Interviewer: What surface does the binder cover on its target, an Hpt domain-containing protein from a Bacteroidales bacterium?

The target sequence is MNRKFKYVKLSYLKELSEESNDFIAEMINIFIRQVPVYITNMNKYLKDRNYEALNREAHTAKSSAMVFNMEETAEILKEIELTANDNNRNSISALISKAGNELNLACRELTDYLSEITNS

The starting 72-residue minibinder is SDLERARELIDRMADEGSDDEDEWDELEELMEKVLGKPQYLRGFRALRRHYEDGEVGLENVEDLADVFLAEQ

Modelled complex:
């Protein structure tokens, strides 16, 4: 069964796990639980003009993206973290939406992968 | 708390781009105390080996540590 990832690279985690499916499954489950929270919180903090909390949330989301080698998504999250302010709220909202879409697609890729390694 | 100290230590190491063996030993001891699942500690120890081999940087260490510590 050949699965191609568009947003995720697992080679890093596979090397760290020494190809243990238990470790990879744990990391995937953490990611799947956290992504909806990241998106909800970033939108909330932007709406509330709470840039300190927005920056912390974007930073944590960036760390999660980097664990799965989502380099382009991580750059979007870094831009949110480093630049969000009252003068660019519409631009930041668009970046949250773009990163959120990529994170959700990665969750779907990882859910399918997790199903494969659990059923084999 | 051990969790707060681990965060402070990894943040400092990553921000300054610097480390020594005593800091790494302390960080590993802190992670052992706070991580509830042995696979997380094994993953962190593997990451230390990859860092020592020059295969990853301190930013990679911070990324994984942030994810593990956020789950605690």
């Amino acid at each position: 069964m050949n699965r191609k990832f568009k947003y995720v690279k697992l080679s890093y985690l596979k090397e760290l796990s020494e190809e243990s499916n238990d470790f990879i499954a744990e990391m995937i489950n953490i990611f799947i639980r956290q992504v909806p929270v990241y998106i909800t919180n970033m939108n909330k903090y932007l709406k509330d003009r709470n840039y300190e909390a927005l920056n912390r949330e974007a930073h944590t989301a960036k760390s999660s993206a980097m664990v799965f080698n989502m380099e382009e998504t991580a750059e979007i999250l870094k831009e949110i973290e480093l630049t969000a302010n009252d003068n660019n709220r519409n631009s930041i909202s668009a970046l949250i939406s773009k990163a959120g879409n990529e994170l959700n697609l990665a969750c779907r890729e990882l859910t399918d992968y997790l199903s494969e390694i659990t059923n084999s | 708390s051990d969790l707060e100290r681990a965060r402070e230590l990894i943040d400092r190491m990553a921000d300054e781009g610097s480390d020594d063996e005593d800091e790494w030993d302390e960080l590993e001891e802190l992670m052992e105390k706070v991580l509830g699942k042995p696979q997380y500690l094994r993953g962190f120890r593997a990451l230390r080996r990859h860092y020592e081999d020059g295969e990853v940087g301190l930013e990679n260490v911070e990324d994984l540590a942030d994810v593990f510590l956020a789950e605690q």

Designer: It covers a mostly helical face, using its own third and fourth helices. The target offers a hydrophobic patch of Y12, L16, F23, M27, I30, M66 and V67, bordered by polar residues such as E15, E26, R33, Q34, S63 and S64. Every structure and binding verdict here is computed rather than measured. Each variant carries substitutions in the binder and is compared with the template, the best design so far.

Interviewer: Take Q39→I with L47→W. Q39 rests on target F23 and E26, and L47 on target Y12 and L16. Is this a better binder?

Designer: No, the two are predicted to be on par, so the template stays. I39 adds target D22, while W47 keeps L16 but loses Y12. Gains and losses seem to cancel.

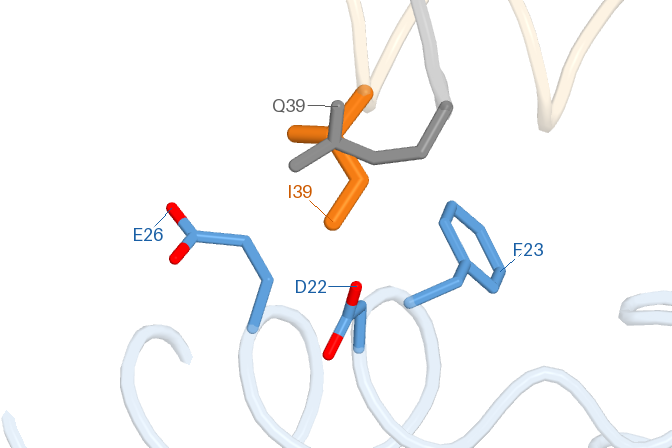
Q39→I, with the old side chain in gray, the new in orange, and target D22, F23 and E26 in blue. In every panel, a dashed line is a polar contact in that particular model; some don't hold up in repeat predictions, and the text doesn't count them.

Interviewer: With G43→S and V67→L, how does affinity compare? G43 grazes target L16 and F23, and binder V67 lies against target S64.

Designer: Predicted affinity is roughly unchanged. S43 meets F23, and L67 also reaches target M27, I30 and V67, but binder Q39 loses F23 and A46 loses L16. The added bulk may just redistribute the packing.

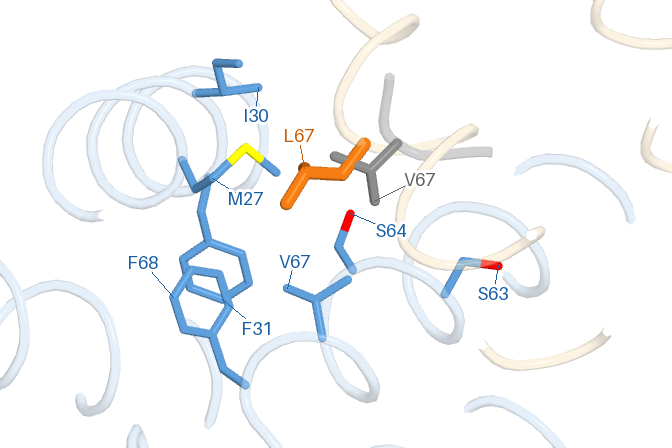
V67→L among target M27, I30, S64 and V67.

Interviewer: What's the verdict on V56→I and E71→A? V56 skims target Y12. E71 packs against target I30, forms a salt bridge with R33 and hydrogen-bonds to Q34.

Designer: Unfavorable, with weaker binding predicted. I56 still only skims Y12, A71 has no polar bonds, and binder D66 loses its hydrogen bond to target S63. Either substitution could be responsible.

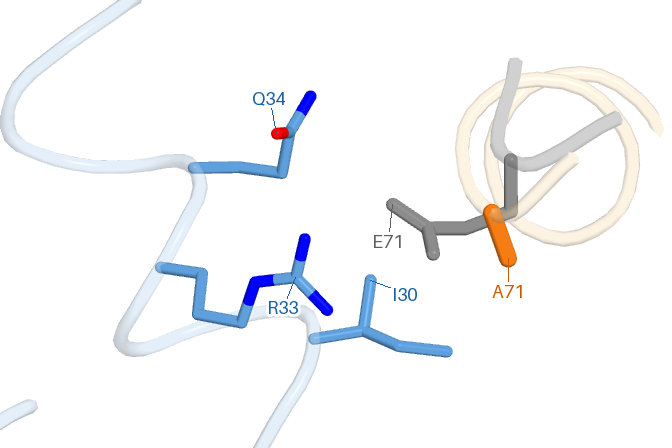
E71→A beside target I30, R33 and Q34.

Interviewer: Would L64→G and F68→N hold the target more firmly? L64 covers target M27 and V67, and binder F68 covers F23 and M27.

Designer: No, far less firmly in the prediction, and there is no reliable pose. Stripping both hydrophobic side chains probably leaves the patch uncovered, and glycine may also loosen the helix.

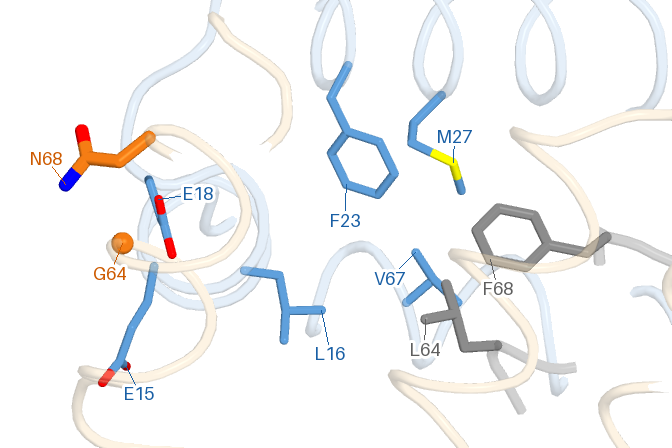
L64→G and F68→N laid onto the earlier design's pose, near target F23, M27 and V67.

Interviewer: Do N60→L, D63→L and E71→H make a better binder? N60 brushes target Y12, D63 lies on target S63 and M66, and E71 engages I30, R33 and Q34.

Designer: No, a much poorer one is predicted. The binder's placement is too uncertain for contacts to explain why.

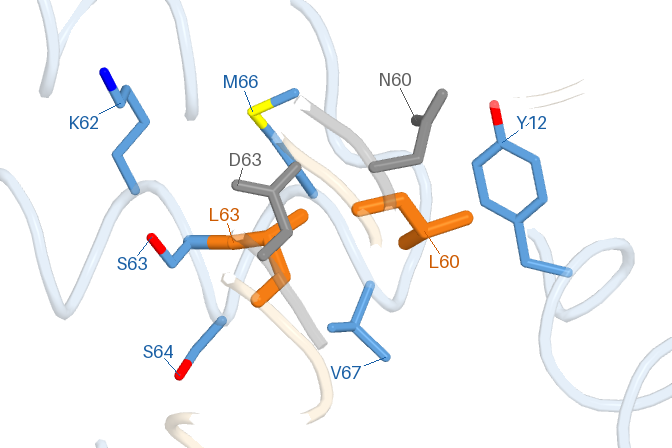
D63→L and N60→L near target Y12, S63 and M66.

Interviewer: Imagine Q39→Y and E71→W, replacing the residue on target F23 and E26 and the one on I30, R33 and Q34. What happens to affinity?

Designer: It is predicted to fall, again without a trustworthy pose. Large rings may fit these edges badly, though that is a guess.

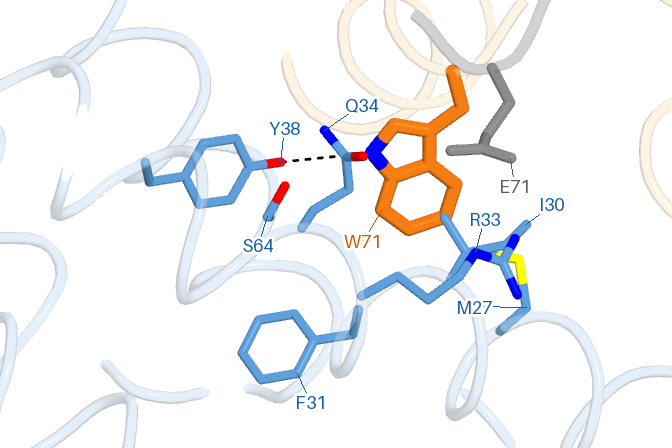
E71→W near target I30, R33 and Q34.

Interviewer: Your verdict on Y40→K, E55→P and D66→G? Y40 hydrogen-bonds to target E26 and packs against it and I30. E55 sits near the like-charged target E15, and D66 bonds to target S63.

Designer: Strongly unfavorable in the model, with no dependable pose. Lysine may suit the hydrophobic patch poorly, and proline and glycine can disturb the backbone, but their effects can't be separated.

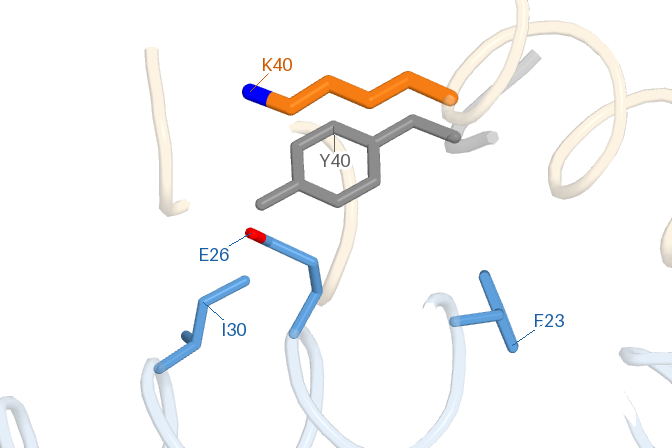
Y40→K laid onto the earlier design's pose, beside target F23, E26 and I30.

Interviewer: Would Y40→L with E71→A give a firmer hold? Y40 sits on target E26 and I30, and E71 on I30, R33 and Q34.

Designer: Yes, a far firmer one is predicted, and this becomes the template. L40 gives up the hydrogen bond but adds target F23 to E26 and I30, while A71 keeps only I30. Leucine plausibly fits the patch well, although neither substitution is isolated. E71's polar bonds are evidently dispensable here.

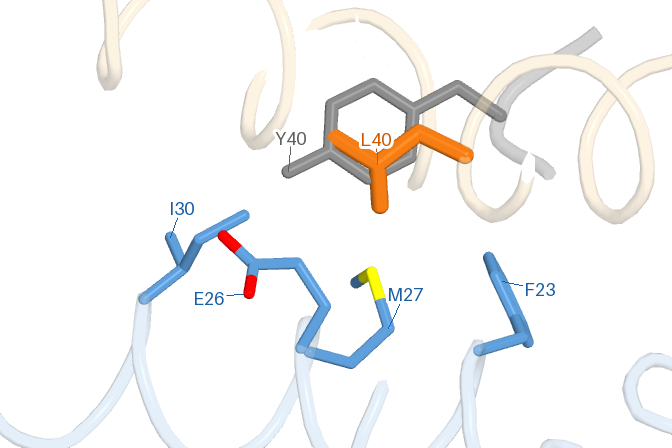
Y40→L against target F23, E26, M27 and I30.

Interviewer: Is the variant with I10→H, Q39→S and H50→L a better binder? I10 has no steady target contact, Q39 now meets target D22, F23 and E26, and H50 meets E15.

Designer: No, it's predicted to be poorer. S39 loses E26, L50 stays on E15, and binder R42 loses a salt bridge to target D22. H10 remains off the interface, where it might disturb the binder's fold. The cause is unresolved.

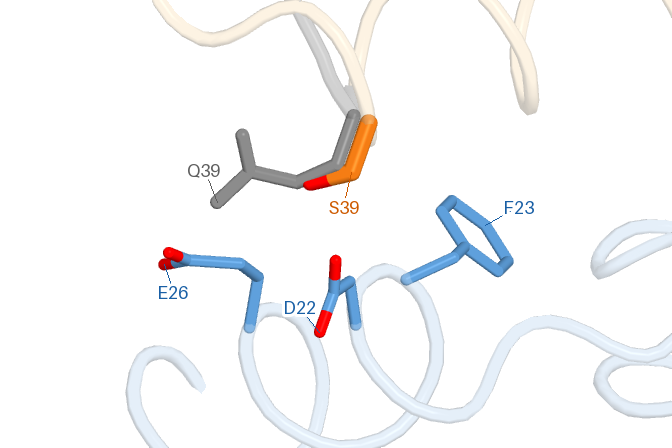
Q39→S beside target D22, F23 and E26.

Interviewer: How does affinity compare with L47→A and V67→T? L47 now hardly reaches target Y12 and L16, and binder V67 rests on target S63 and S64.

Designer: Predicted affinity is higher, and both carry forward. A47 packs against L16, T67 hydrogen-bonds to S64, and binder V56 and N60 settle on Y12, N60 with a backbone hydrogen bond. Alanine may allow a closer approach, while threonine offers the serine a hydroxyl in a valine-like shape.

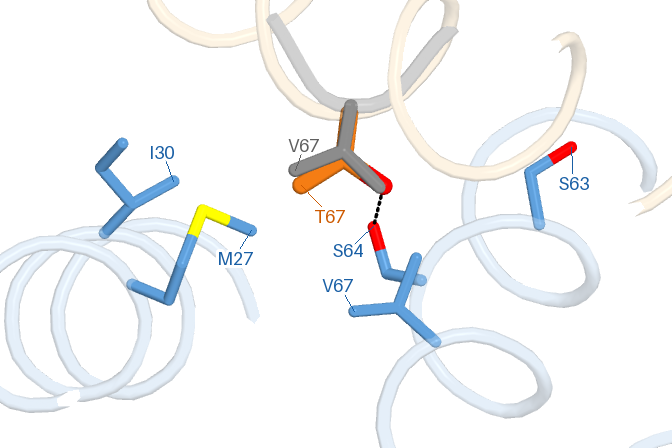
V67→T near target M27, S63, S64 and V67.

Interviewer: What about R42→A and T67→S, replacing the partners of target D22 and S64?

Designer: Unfavorable: the model expects weaker binding. The salt bridge goes, and S67 makes only glancing contacts, without the bond to S64. Threonine's methyl may help position its hydroxyl, but either loss could matter.

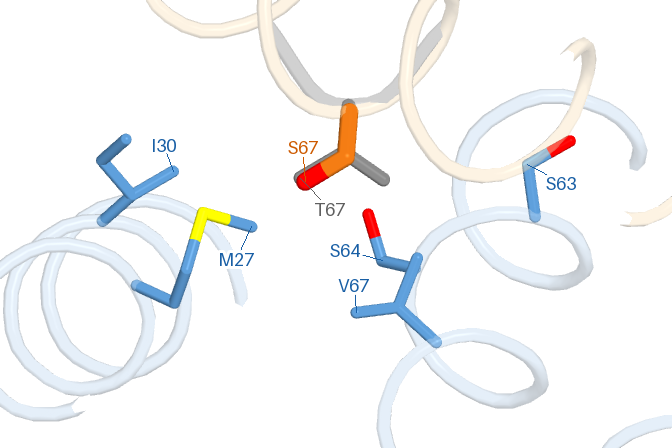
T67→S near target M27, I30, S64 and V67.

Interviewer: Would A47→I and A71→I hold more firmly? A47 touches target L16, and A71 touches I30 and Q34.

Designer: No, the predicted hold is weaker. The isoleucines keep those partners, but binder V56 and N60 lose target Y12. Extra bulk may prop the binder away.

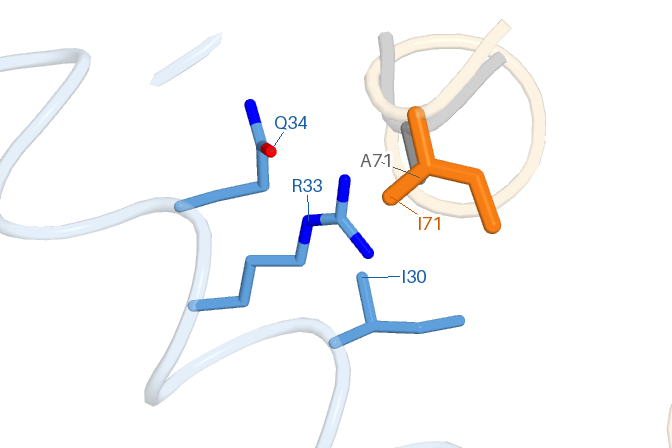
A71→I beside target I30, R33 and Q34.

Interviewer: Do R5→A, N60→K and D63→F give a better binder? R5 has no steady target contact, N60 holds target Y12, and D63 lies on target S63 and M66.

Designer: No, they're modelled as on par. A5 stays off the interface, F63 keeps the same partners, and K60 retains Y12 and adds a hydrogen bond to target N69. A backbone bond needs no particular side chain, which may explain the tolerance at 60.

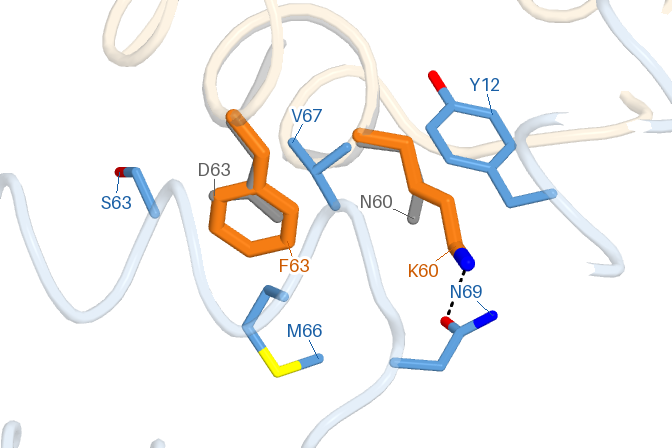
D63→F and N60→K near target Y12, S63, M66 and N69.

Interviewer: And affinity with Q39→S and H50→M? Here Q39 contacts target D22 and F23, while H50 only brushes E15 and L16.

Designer: It is predicted to be comparable. S39 keeps both partners and M50 packs against E15, though R42's salt bridge goes. That suggests neither glutamine nor that bridge is essential.

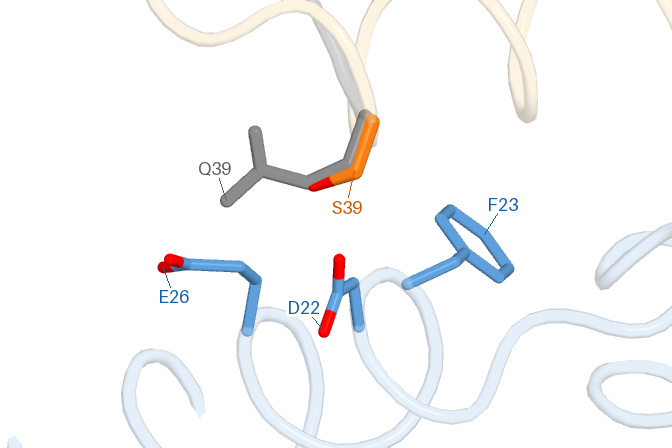
Q39→S alongside target D22, F23 and E26.

Interviewer: What's the verdict on H50→M with N60→K? H50 skims target E15 and L16, and N60 holds Y12.

Designer: No real change is predicted. M50 meets E15, and K60 keeps Y12 while bonding to target N69 and the backbone of M66. Binder L64 loses F23. Bonds at an exposed edge compete with water, so they may add little.

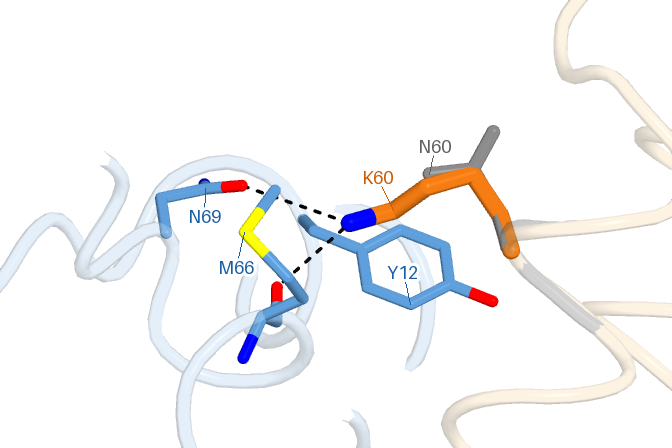
N60→K with target Y12, M66 and N69.

Interviewer: Would H50→K, F68→I and A71→G hold more firmly? H50 grazes target E15 and L16, binder F68 lies on F23 and M27, and A71 on I30 and Q34.

Designer: Yes, the computed hold is firmer, making this the template. K50 packs against E15 and L16, I68 keeps M27, and G71's backbone hydrogen-bonds to R33. Binder L64 gains L16 but loses target V67, and T67 adds M27 and a bond to S64's backbone. Smaller residues may let the helix sit closer, and lysine complements the acidic E15, but the credit can't be divided.

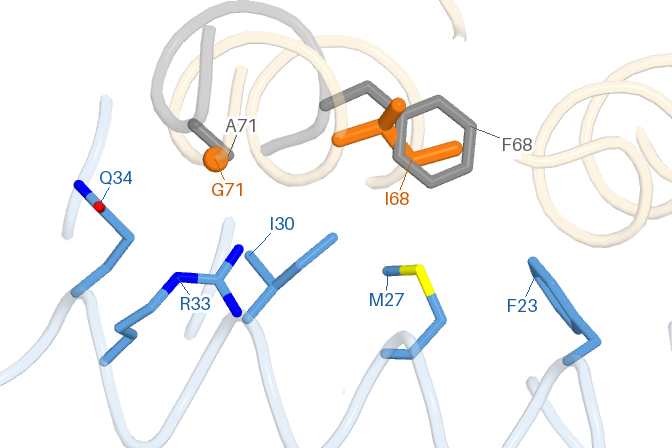
A71→G and F68→I near target F23, M27, I30, R33 and Q34.

Interviewer: Do D63→N and L64→T make a better binder? D63 rests on target S63 and M66, and L64 on L16, F23 and M27.

Designer: No, they're predicted to be level, so the template stands. N63 adds a hydrogen bond to S63, and T64 trades its packing for one to target Y12. The polar gains may offset the hydrophobic loss.

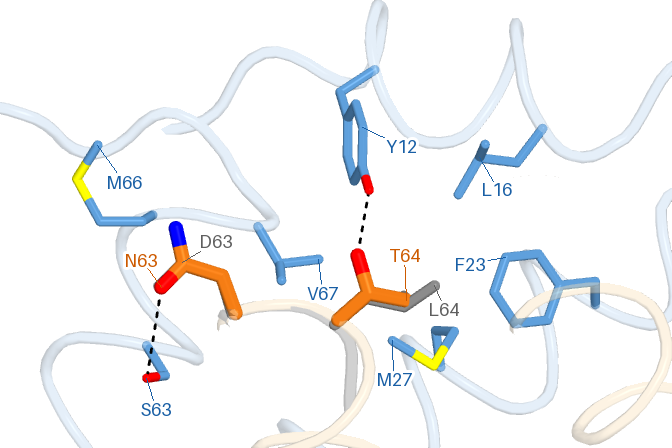
L64→T and D63→N among target Y12, L16, F23, M27, S63 and M66.

Interviewer: How does affinity compare with L40→V, V56→L and L64→M? L40 covers target F23, E26 and I30, V56 skims Y12, and L64 covers L16, F23 and M27.

Designer: Predicted affinity is lower. V40 keeps only E26, L56 packs against Y12, and M64 swaps M27 for Y12. Valine may be too short to reach the patch, though it isn't tested alone.

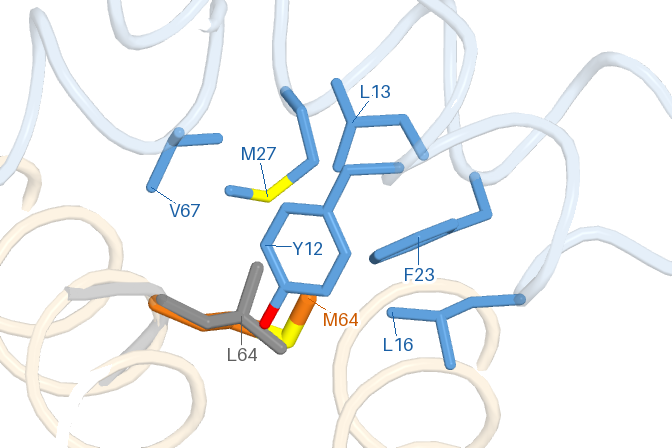
L64→M among target Y12, L16, F23 and M27.

Interviewer: Which design comes out best overall?

Designer: The one carrying Y40→L, L47→A, H50→K, V67→T, F68→I and E71→G. It has a confidently modelled interface and is predicted to bind far better than the start.

Its sequence is SDLERARELIDRMADEGSDDEDEWDELEELMEKVLGKPQLLRGFRAARRKYEDGEVGLENVEDLADTILAGQ

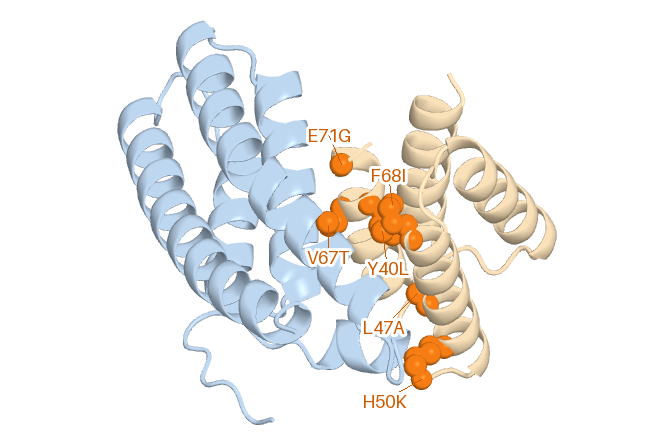
The whole final complex, with the target in pale blue, the binder in pale orange and side chains that differ from the start as orange spheres.

Interviewer: So what does this target want from a binder?

Designer: The predictions favor moderately sized hydrophobic residues over the central patch: leucine at binder 40 for target F23 and I30, leucine at 64 for L16, F23 and M27, and isoleucine at 68 for M27. They favor small residues at 47 and 71, and threonine at 67 to bond with target S64.

Around that core, binder K37, R42 and K50 face the target's acidic E26, D22 and E15. Binder N60 holds target Y12, and D66 bonds to target H59 and S63. Positions 39, 60 and 63 accept some variety, and 64 accepts threonine alongside N63.

The models argue against stripping 64 and 68 together, and against the combinations with lysine or valine at 40, serine at 67, or bulky replacements at 71. Because the substitutions come in groups, these preferences are inferences, but a close fit appears to matter more than added bulk or extra bonds at the rim.